Substitutions in an antibody Fv modelled against a Toprim domain-containing protein

The target was a Toprim domain-containing protein from unclassified Candidatus Bathyarchaeota, possibly a single domain of it.

Target sequence: MGVPIIVEGVNDLKALSKLNVRGDIILAKASGKTLLGLLREIEGRSKPEVILLLDFDRRGREWTRLLVENLERDRIKPNITYWRELRNLAGREVKDIEGLSTCVETLKRRVKRA

Starting Fv, with heavy chain (HC) and light chain (LC) each numbered sequentially: VH: EVQLQQSGPVLVKPGASVKISCKASGYTFEFLDMHWVRQSNGKSLEWIGRIYPYDGDTSYKHNFKDKASLTVDKSSSTAYMELHSLTSEDSAVYYCARDFFSYWGQGTTLTVSS VL: QAVVTQESALTTSPGETVTLTCRSSTGAEAENNYANWVQEKPDHLFTGLIAGLGRRVPGVPARFSGSLIGDKAALTITGAQTEDEAIYFCALQNSDYAVFGGGTKLTVL

Backbone model:
Amino acid sequence: MGVPIIVEGVNDLKALSKLNVRGDIILAKASGKTLLGLLREIEGRSKPEVILLLDFDRRGREWTRLLVENLERDRIKPNITYWRELRNLAGREVKDIEGLSTCVETLKRRVKRA
Amino acid sequence: EVQLQQSGPVLVKPGASVKISCKASGYTFEFLDMHWVRQSNGKSLEWIGRIYPYDGDTSYKHNFKDKASLTVDKSSSTAYMELHSLTSEDSAVYYCARDFFSYWGQGTTLTVSS
Amino acid sequence: QAVVTQESALTTSPGETVTLTCRSSTGAEAENNYANWVQEKPDHLFTGLIAGLGRRVPGVPARFSGSLIGDKAALTITGAQTEDEAIYFCALQNSDYAVFGGGTKLTVL
Repeated sequence: MGVPIIVEGVNDLKALSKLNVRGDIILAKASGKTLLGLLREIEGRSKPEVILLLDFDRRGREWTRLLVENLERDRIKPNITYWRELRNLAGREVKDIEGLSTCVETLKRRVKRA
Repeated sequence: EVQLQQSGPVLVKPGASVKISCKASGYTFEFLDMHWVRQSNGKSLEWIGRIYPYDGDTSYKHNFKDKASLTVDKSSSTAYMELHSLTSEDSAVYYCARDFFSYWGQGTTLTVSS
Repeated sequence: QAVVTQESALTTSPGETVTLTCRSSTGAEAENNYANWVQEKPDHLFTGLIAGLGRRVPGVPARFSGSLIGDKAALTITGAQTEDEAIYFCALQNSDYAVFGGGTKLTVL
């Protein structure tokens, strides 16, 4: 079972699909979802780590900081280090992505289905 | 366990600059703001500013913009506050505090005396 | 910039329930920016109590809880103990800044 990935919305899901990143992907901007609701979904996975790929705008930063604060208390390690590289790669056509970055290859291994 | 360890007390003359350190451990340093706060005798807490260690983004209370400069060293998980052009009115105890003020350093006493 | 107002002092007795309140001039104790609560004990010992989304910091006793009551944030101590005698600060924050209240001196007699 792989590491869950939190993305903001369906466009981020499509971007990960273009990079052949598959796994447990949770949408933060689902209709009616609150930040506490999202936190409980993450906690319900019972995984020691989560990858956060929220936007770096004002809302996404605020949600990321609140998630990090609360996930740390639950012994769930939040990871946001892949955000910038994945965003750059997701904007390119699939056939133009040669020699996938170490970041993408590492991310695929961490989210790989059991 | 989360710990914030600050540098020791400082005695300086007016006009000097000082740099106070805050070494963090036991959590994911990069993904939570580090805040700086001071408490003068007989006064409540004054928020000085914050820094997000991941990208170095800062913001300051208006009256501290020319007084304080916040930096981090991610490799050592250490935050720094430099205070400039000190006067006796800057004598106070200075604290670092993790985002949402969940954990606090022990304080650094600054005395500015002629 | 917001002004954060707290009771200056409150007195309670061991075993009693006491509620401290915190109001910003903007009324912005919103769902994702709950007030944070900090305890100051003698010799400048600062301890986070409630941090982020109204939740207790690990190790904080269960008698402490954060909530919203109308347009105010509240810290409730259910079954106060003598060691709870302290000054309690409320802090509001967003991505850009934070503001502290003046603090409430709680006496437990």

All structures and reported effects came from computational prediction, and none was measured.

The first mutant was HC R98G, at a CDR-H3 arginine that formed a salt bridge with E69 in a target helix. Computed binding was far weaker than for the starting design, which remained the template. The mutant could not be placed on the target with confidence, so its contacts were unknown. Glycine removed the charge and added backbone freedom, probably costing both the pairing with target E69 and some support for the loop.

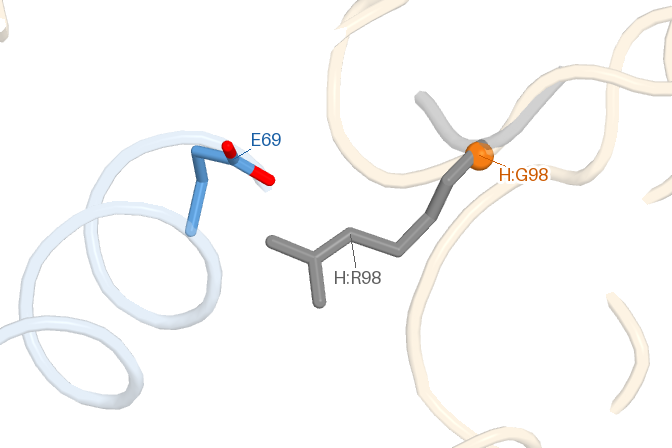
HC R98G laid onto the starting pose near target E69, with the old side chain in gray, the new residue in orange and the target in blue. The close-ups each come from a single predicted structure, whose polar contacts are dashed; some don't hold up in repeat predictions, and the text doesn't count them.

HC D33Y/LC G52S changed CDR-H1 and CDR-L2 together. HC D33 had packed against target R65 and formed a salt bridge with it, while LC G52 only grazed target L66, N70 and R73. Predicted binding was enhanced, and this mutant became the template. HC Y33 lay against target R61 and R65, and LC S52 formed a hydrogen bond with target N70. LC E31 gained a salt bridge to target R65, whereas LC A51 and R55 lost backbone hydrogen bonds to target R73. An aromatic face against arginine and a small hydroxyl beside asparagine were both plausible gains, but their contributions could not be separated.

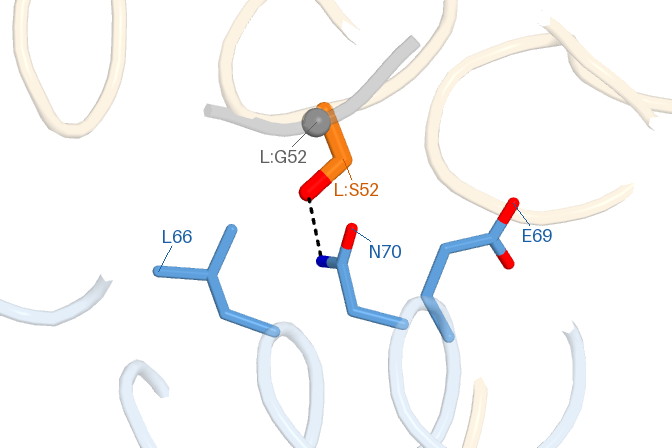
LC G52S with target L66, E69 and N70.

HC F100L altered a CDR-H3 ring that rested on the helical target residues R65, L66 and E69. This mutant was predicted to bind less tightly than the template and was dropped. Leucine kept the contacts with target L66 and E69 but no longer packed against R65. The smaller, branched side chain probably covered too little of this surface.

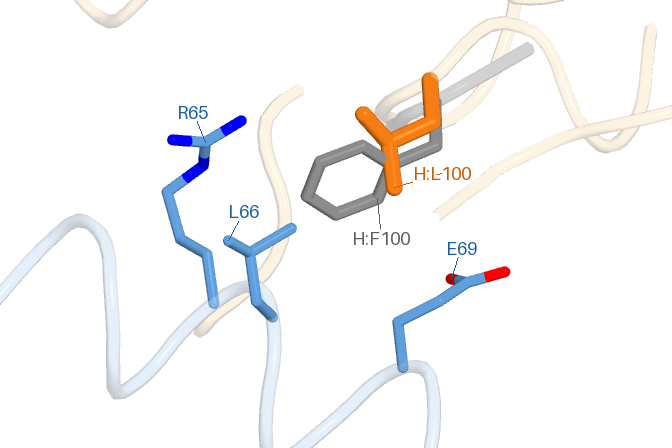
HC F100L with target R65, L66 and E69.

In CDR-H1, HC F31M replaced a phenylalanine that contacted I80 in a target loop. Introducing it left the predicted affinity about the same, and the template was kept. Methionine touched target V68 as well as I80, and HC Y52 picked up a contact with target F56. A flexible hydrophobic side chain appeared to serve as well as the ring in this background.

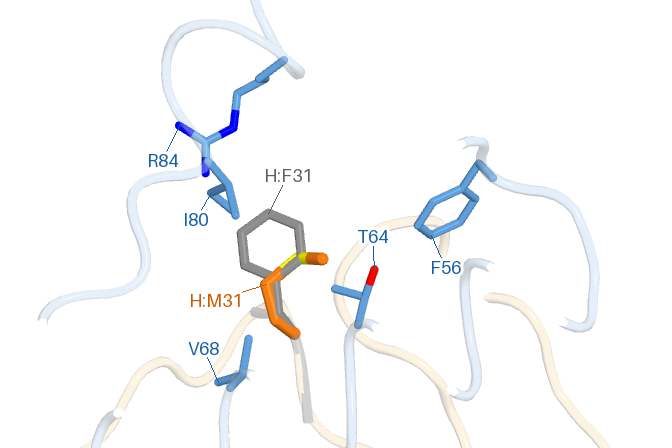
HC F31M with target F56, T64, V68, I80 and R84.

LC R55P/R56K changed adjacent CDR-L2 arginines. LC R55 had a hydrogen bond to target N70, a salt bridge to D74 and packing against N70 and the like-charged R73, while LC R56 made a backbone hydrogen bond to target R73. The pair made the Fv bind worse in the prediction and was not retained. Proline kept only the packing on target R73, which lysine scarcely reached, although HC Y54 gained contact with target R84. Lost polar contacts or a loop constrained by proline could have been responsible, and neither substitution was tested alone.

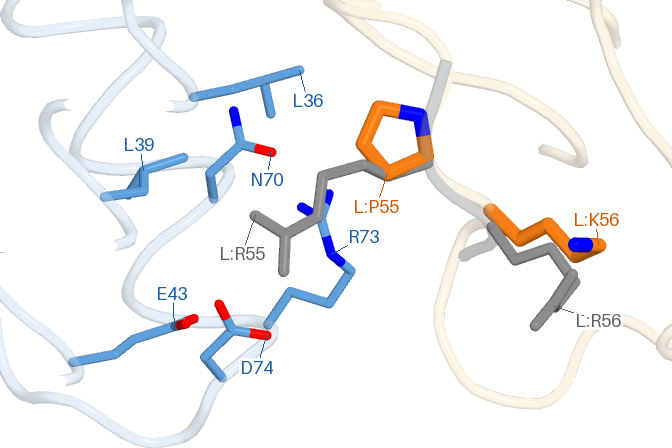
LC R55P/R56K with target L36, L39, E43, N70, R73 and D74.

HC F100W enlarged the ring lying against target R65, L66 and E69. It appeared inconsequential for predicted binding, and phenylalanine was kept. Tryptophan contacted the same residues, including the target R65 that leucine had missed. This suggested that a broad aromatic face suited the site and that further bulk added little.

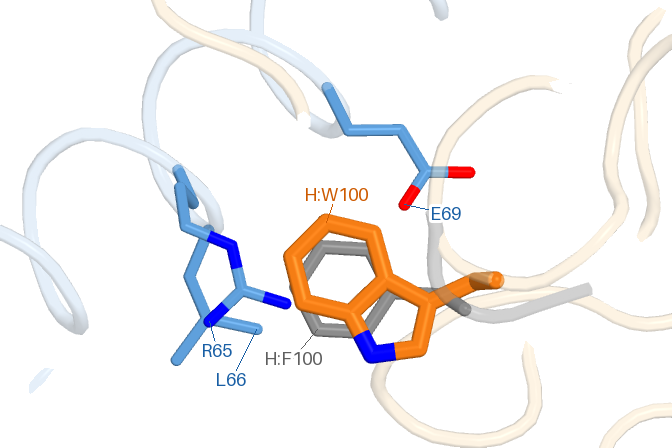
HC F100W with target R65, L66 and E69.

LC R55Q exchanged the arginine that contacted target N70, R73 and D74 for a neutral amide. Computed binding was essentially unaltered, and the template stood. Glutamine retained only the packing on target R73. Elsewhere, LC E31 lost its salt bridge to target R65, and HC T28 gained contact with target V68. The arginine's polar contacts thus seemed dispensable, perhaps because repulsion from target R73 offset them. Their loss alone was therefore an unlikely explanation for the LC R55P/R56K result.

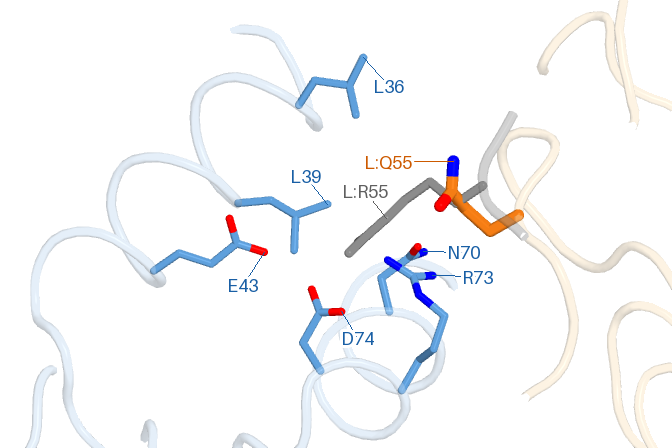
LC R55Q with target L36, L39, E43, N70, R73 and D74.

HC Y52L was examined at a CDR-H2 tyrosine that packed against target R61 and R65. Predicted binding was largely unaffected, and the substitution was not carried forward. Leucine made only marginal contact with target R61. HC Y54 reached target R84, LC S95 formed a hydrogen bond with target R58, and HC R50 no longer lay near the like-charged target R61, although HC K74 now approached target R84. The ring either contributed little or was compensated for by these shifts.

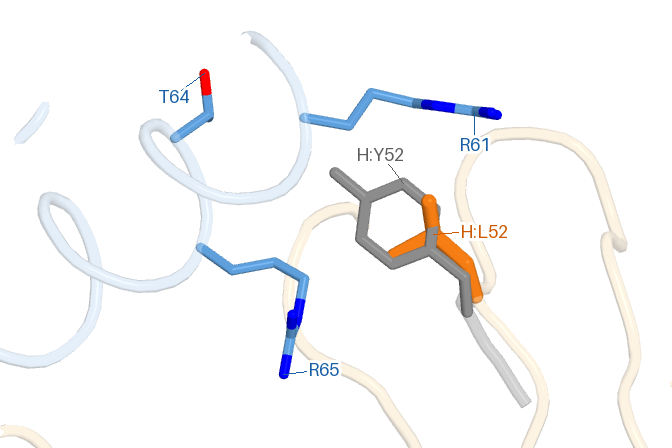
HC Y52L with target R61, T64 and R65.

Also in CDR-H2, HC Y54E replaced a tyrosine that only brushed target F56 and R87. The mutant was predicted to bind more tightly than the template and took its place. Glutamate packed against the helical target residues W83 and R87 and formed a salt bridge with R87, while LC S95 gained a hydrogen bond to target R58. The likely reason was that a poorly engaged ring had given way to a charge complementary to this basic part of the target.

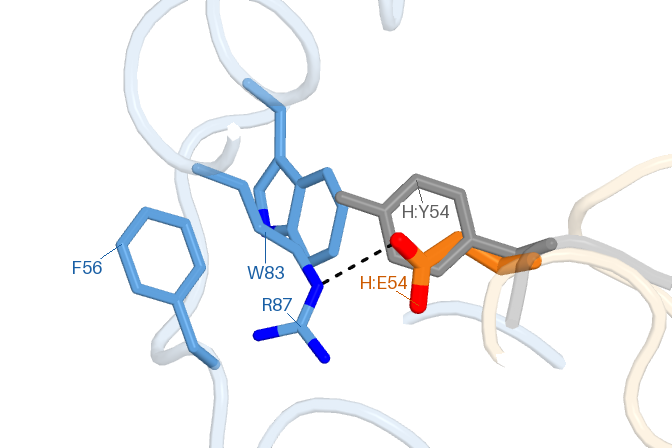
HC Y54E with target F56, W83 and R87.

HC D99G removed a CDR-H3 carboxylate that formed a salt bridge with target R65. Introducing it lowered the predicted affinity, so aspartate was retained. Glycine hardly contacted target R65, and packing was also lost between HC Y52 and target R65, HC E54 and target R87, and LC S95 and target E62. A new hydrogen bond from LC Q93 to target R65 and a salt bridge from LC R55 to target E43 did not compensate. The aspartate probably held target R65 in place among the surrounding binder side chains, although greater loop flexibility may also have mattered.

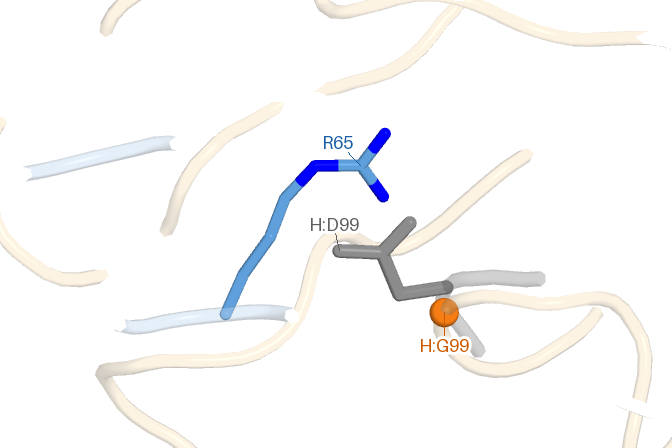
HC D99G with target R65.

HC F31M was tested again on the template carrying HC E54, in which HC F31 packed against target T64, I80 and W83. This time it made the Fv bind better in the prediction and was adopted. Methionine touched the same residues, while HC T28 and E30 gained packing on target I80 and HC E54 lost its packing on target R87. The flexible side chain may have let CDR-H1 settle closer to the target loop. The contrast with the earlier test indicated that its effect depended on the rest of the binder.

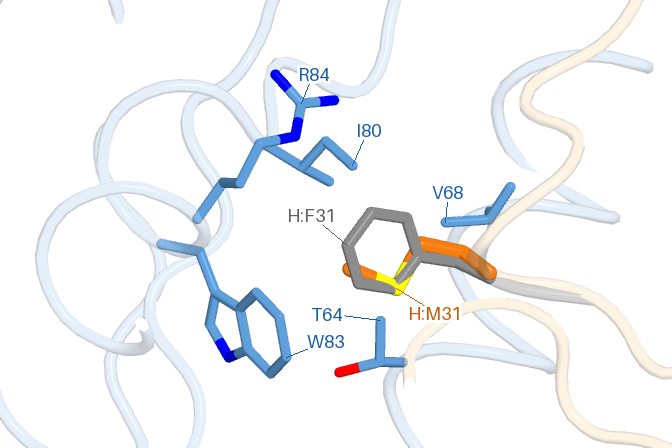
HC F31M with target T64, V68, I80, W83 and R84.

HC Y33D/LC Q93R restored the original aspartate in place of a tyrosine resting on target R65, and changed a CDR-L3 glutamine that only skirted the same residue. The combination appeared detrimental to predicted binding and was set aside. HC D33 regained its salt bridge with target R65, and LC R93 formed one with target E62. However, both LC R93 and HC R50 now lay close to the like-charged target R65, and HC M31 lost contact with target T64. Crowded positive charge or loss of the ring may have outweighed the new salt bridges, but the two substitutions were not separated.

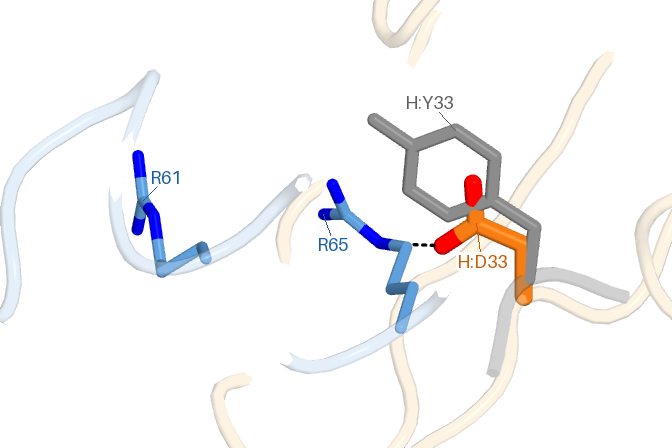
HC Y33D with target R61 and R65.

HC G56D placed an acid at a CDR-H2 position that had no consistent contact with the target. Computed binding was about the same, and glycine was kept. Aspartate also failed to engage the target, and the only gain was a backbone hydrogen bond between LC S52 and target E69. Negative charge seemed to offer little without a basic partner in reach.

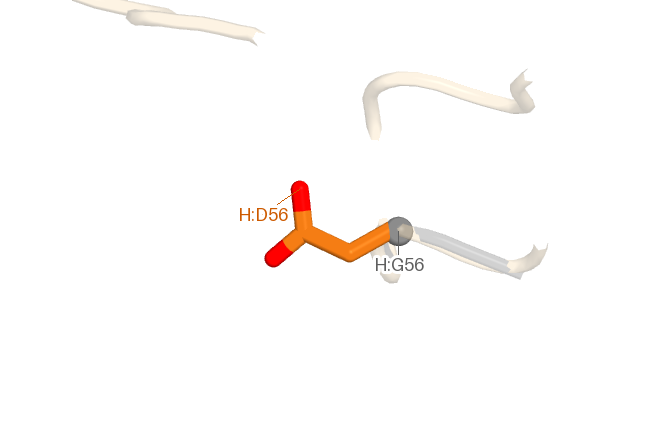
HC G56D, with no target residue near enough to be drawn.

LC A51E was examined at a framework alanine lying at the margin of target E69 and R73. Predicted binding was little affected, and the template did not change. Glutamate formed a salt bridge with target R73 but also packed against the like-charged target E69, and LC S52 again gained a backbone hydrogen bond to that residue. Attraction and repulsion probably cancelled.

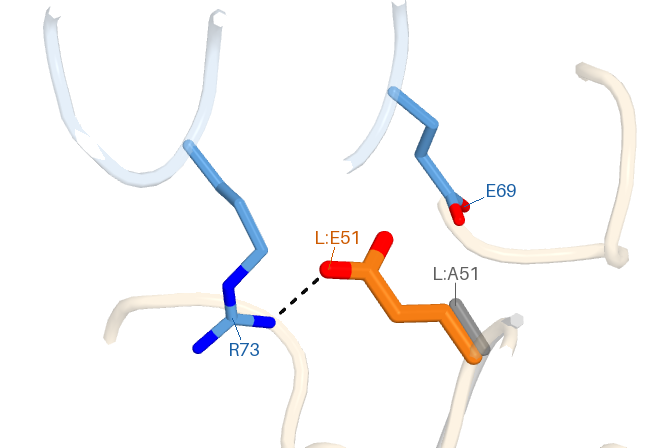
LC A51E with target E69 and R73.

HC E54P/F100M replaced both the glutamate that contacted target W83 and paired with R87, and the ring covering target R65, L66 and E69. This mutant was predicted to bind far less tightly than the template and was discarded. Proline still touched target W83 but could not form the salt bridge, while methionine preserved the contacts of the phenylalanine. HC M31 gained packing on target V68, and LC A51 and R55 recovered backbone hydrogen bonds to target R73. Loss of the charge pair, distortion of CDR-H2 and loss of the aromatic face were all possible causes, and their shares were unresolved.

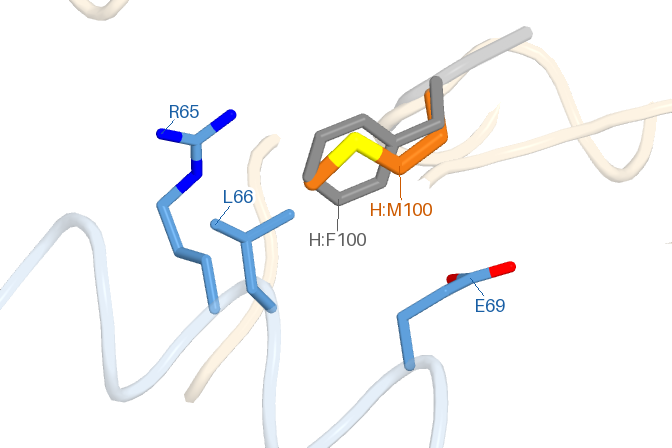
HC F100M with target R65, L66 and E69.

HC Y27F/R98L altered a CDR-H1 tyrosine in slight contact with target E72, together with the arginine paired with target E69. Introducing the pair lowered the predicted affinity, and neither substitution was kept. HC F27 remained at the fringe of target E72, whereas HC L98 made no lasting contact with the target. Together with HC R98G, this pointed to the lost salt bridge as the likelier cause, although an effect of HC Y27F was not excluded.

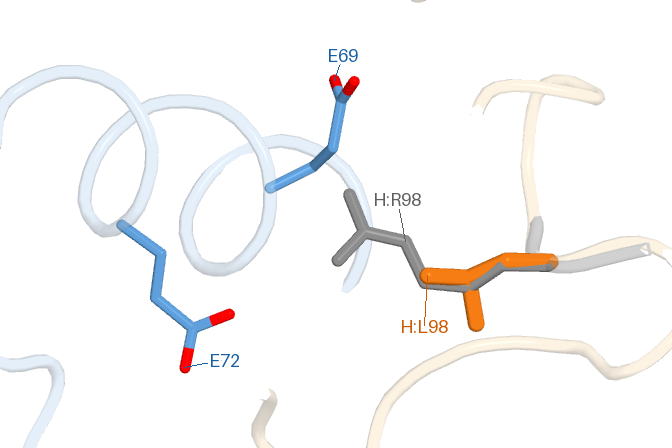
HC R98L with target E69 and E72.

HC Y33P replaced the CDR-H1 tyrosine that packed against target R65. It appeared strongly detrimental to predicted binding, and tyrosine was retained. Proline still touched target R65, and HC R50 no longer sat near the like-charged target R61, so the contacts did not explain the result. Proline lacks both an aromatic face and a backbone amide hydrogen, and it may have disturbed the shape of the loop.

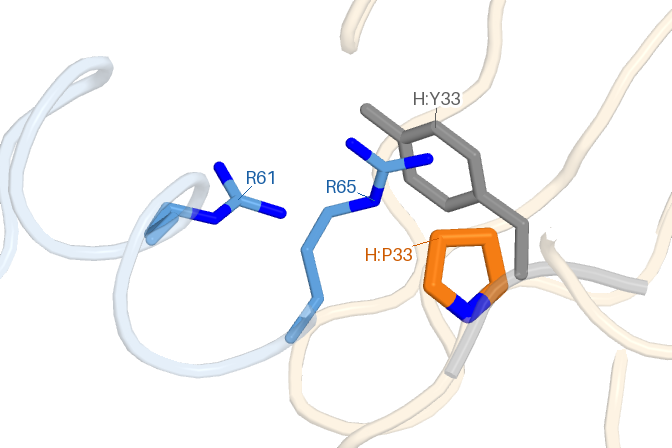
HC Y33P with target R61 and R65.

The best design carried HC F31M/D33Y/Y54E and LC G52S. It had a confidently modelled interface and was predicted to bind far better than the starting Fv.

Final sequence: VH: EVQLQQSGPVLVKPGASVKISCKASGYTFEMLYMHWVRQSNGKSLEWIGRIYPEDGDTSYKHNFKDKASLTVDKSSSTAYMELHSLTSEDSAVYYCARDFFSYWGQGTTLTVSS VL: QAVVTQESALTTSPGETVTLTCRSSTGAEAENNYANWVQEKPDHLFTGLIASLGRRVPGVPARFSGSLIGDKAALTITGAQTEDEAIYFCALQNSDYAVFGGGTKLTVL

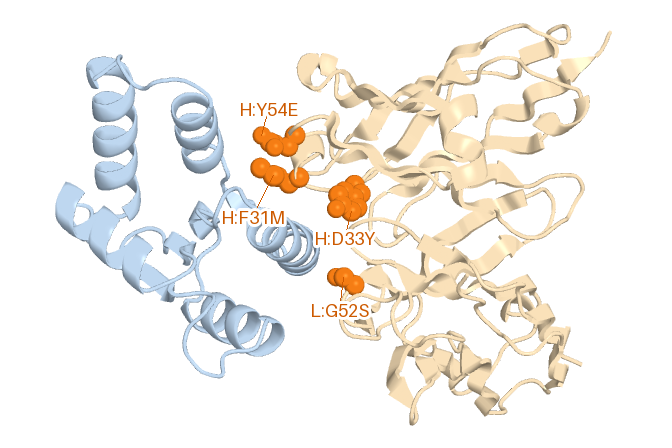
The final complex, with the target in pale blue, the binder in pale orange and the side chains that differ from the start as orange spheres.

Overall, the predictions favored a binder that met the helical target surface around R65 and E69 with complementary charges and aromatic packing. The best-supported features were an arginine at HC 98 for target E69, an aspartate at HC 99 for target R65, and phenylalanine or tryptophan at HC 100 across target R65, L66 and E69. Tyrosine at HC 33, against target R65, and serine at LC 52, bonded to target N70, were favored as a pair. Toward target I80, W83 and R87, the predictions preferred glutamate at HC 54 and, once that was present, methionine at HC 31. HC Y52 and LC R55 tolerated leucine and glutamine, respectively, while acids that lacked a partner or also faced target E69 brought no gain. The changes to avoid were removal of the CDR-H3 charges, leucine at HC 100 and proline at HC 33. With less certainty, because they were tested only in combination, the predictions also disfavored proline at HC 54 or LC 55 and added positive charge beside target R65.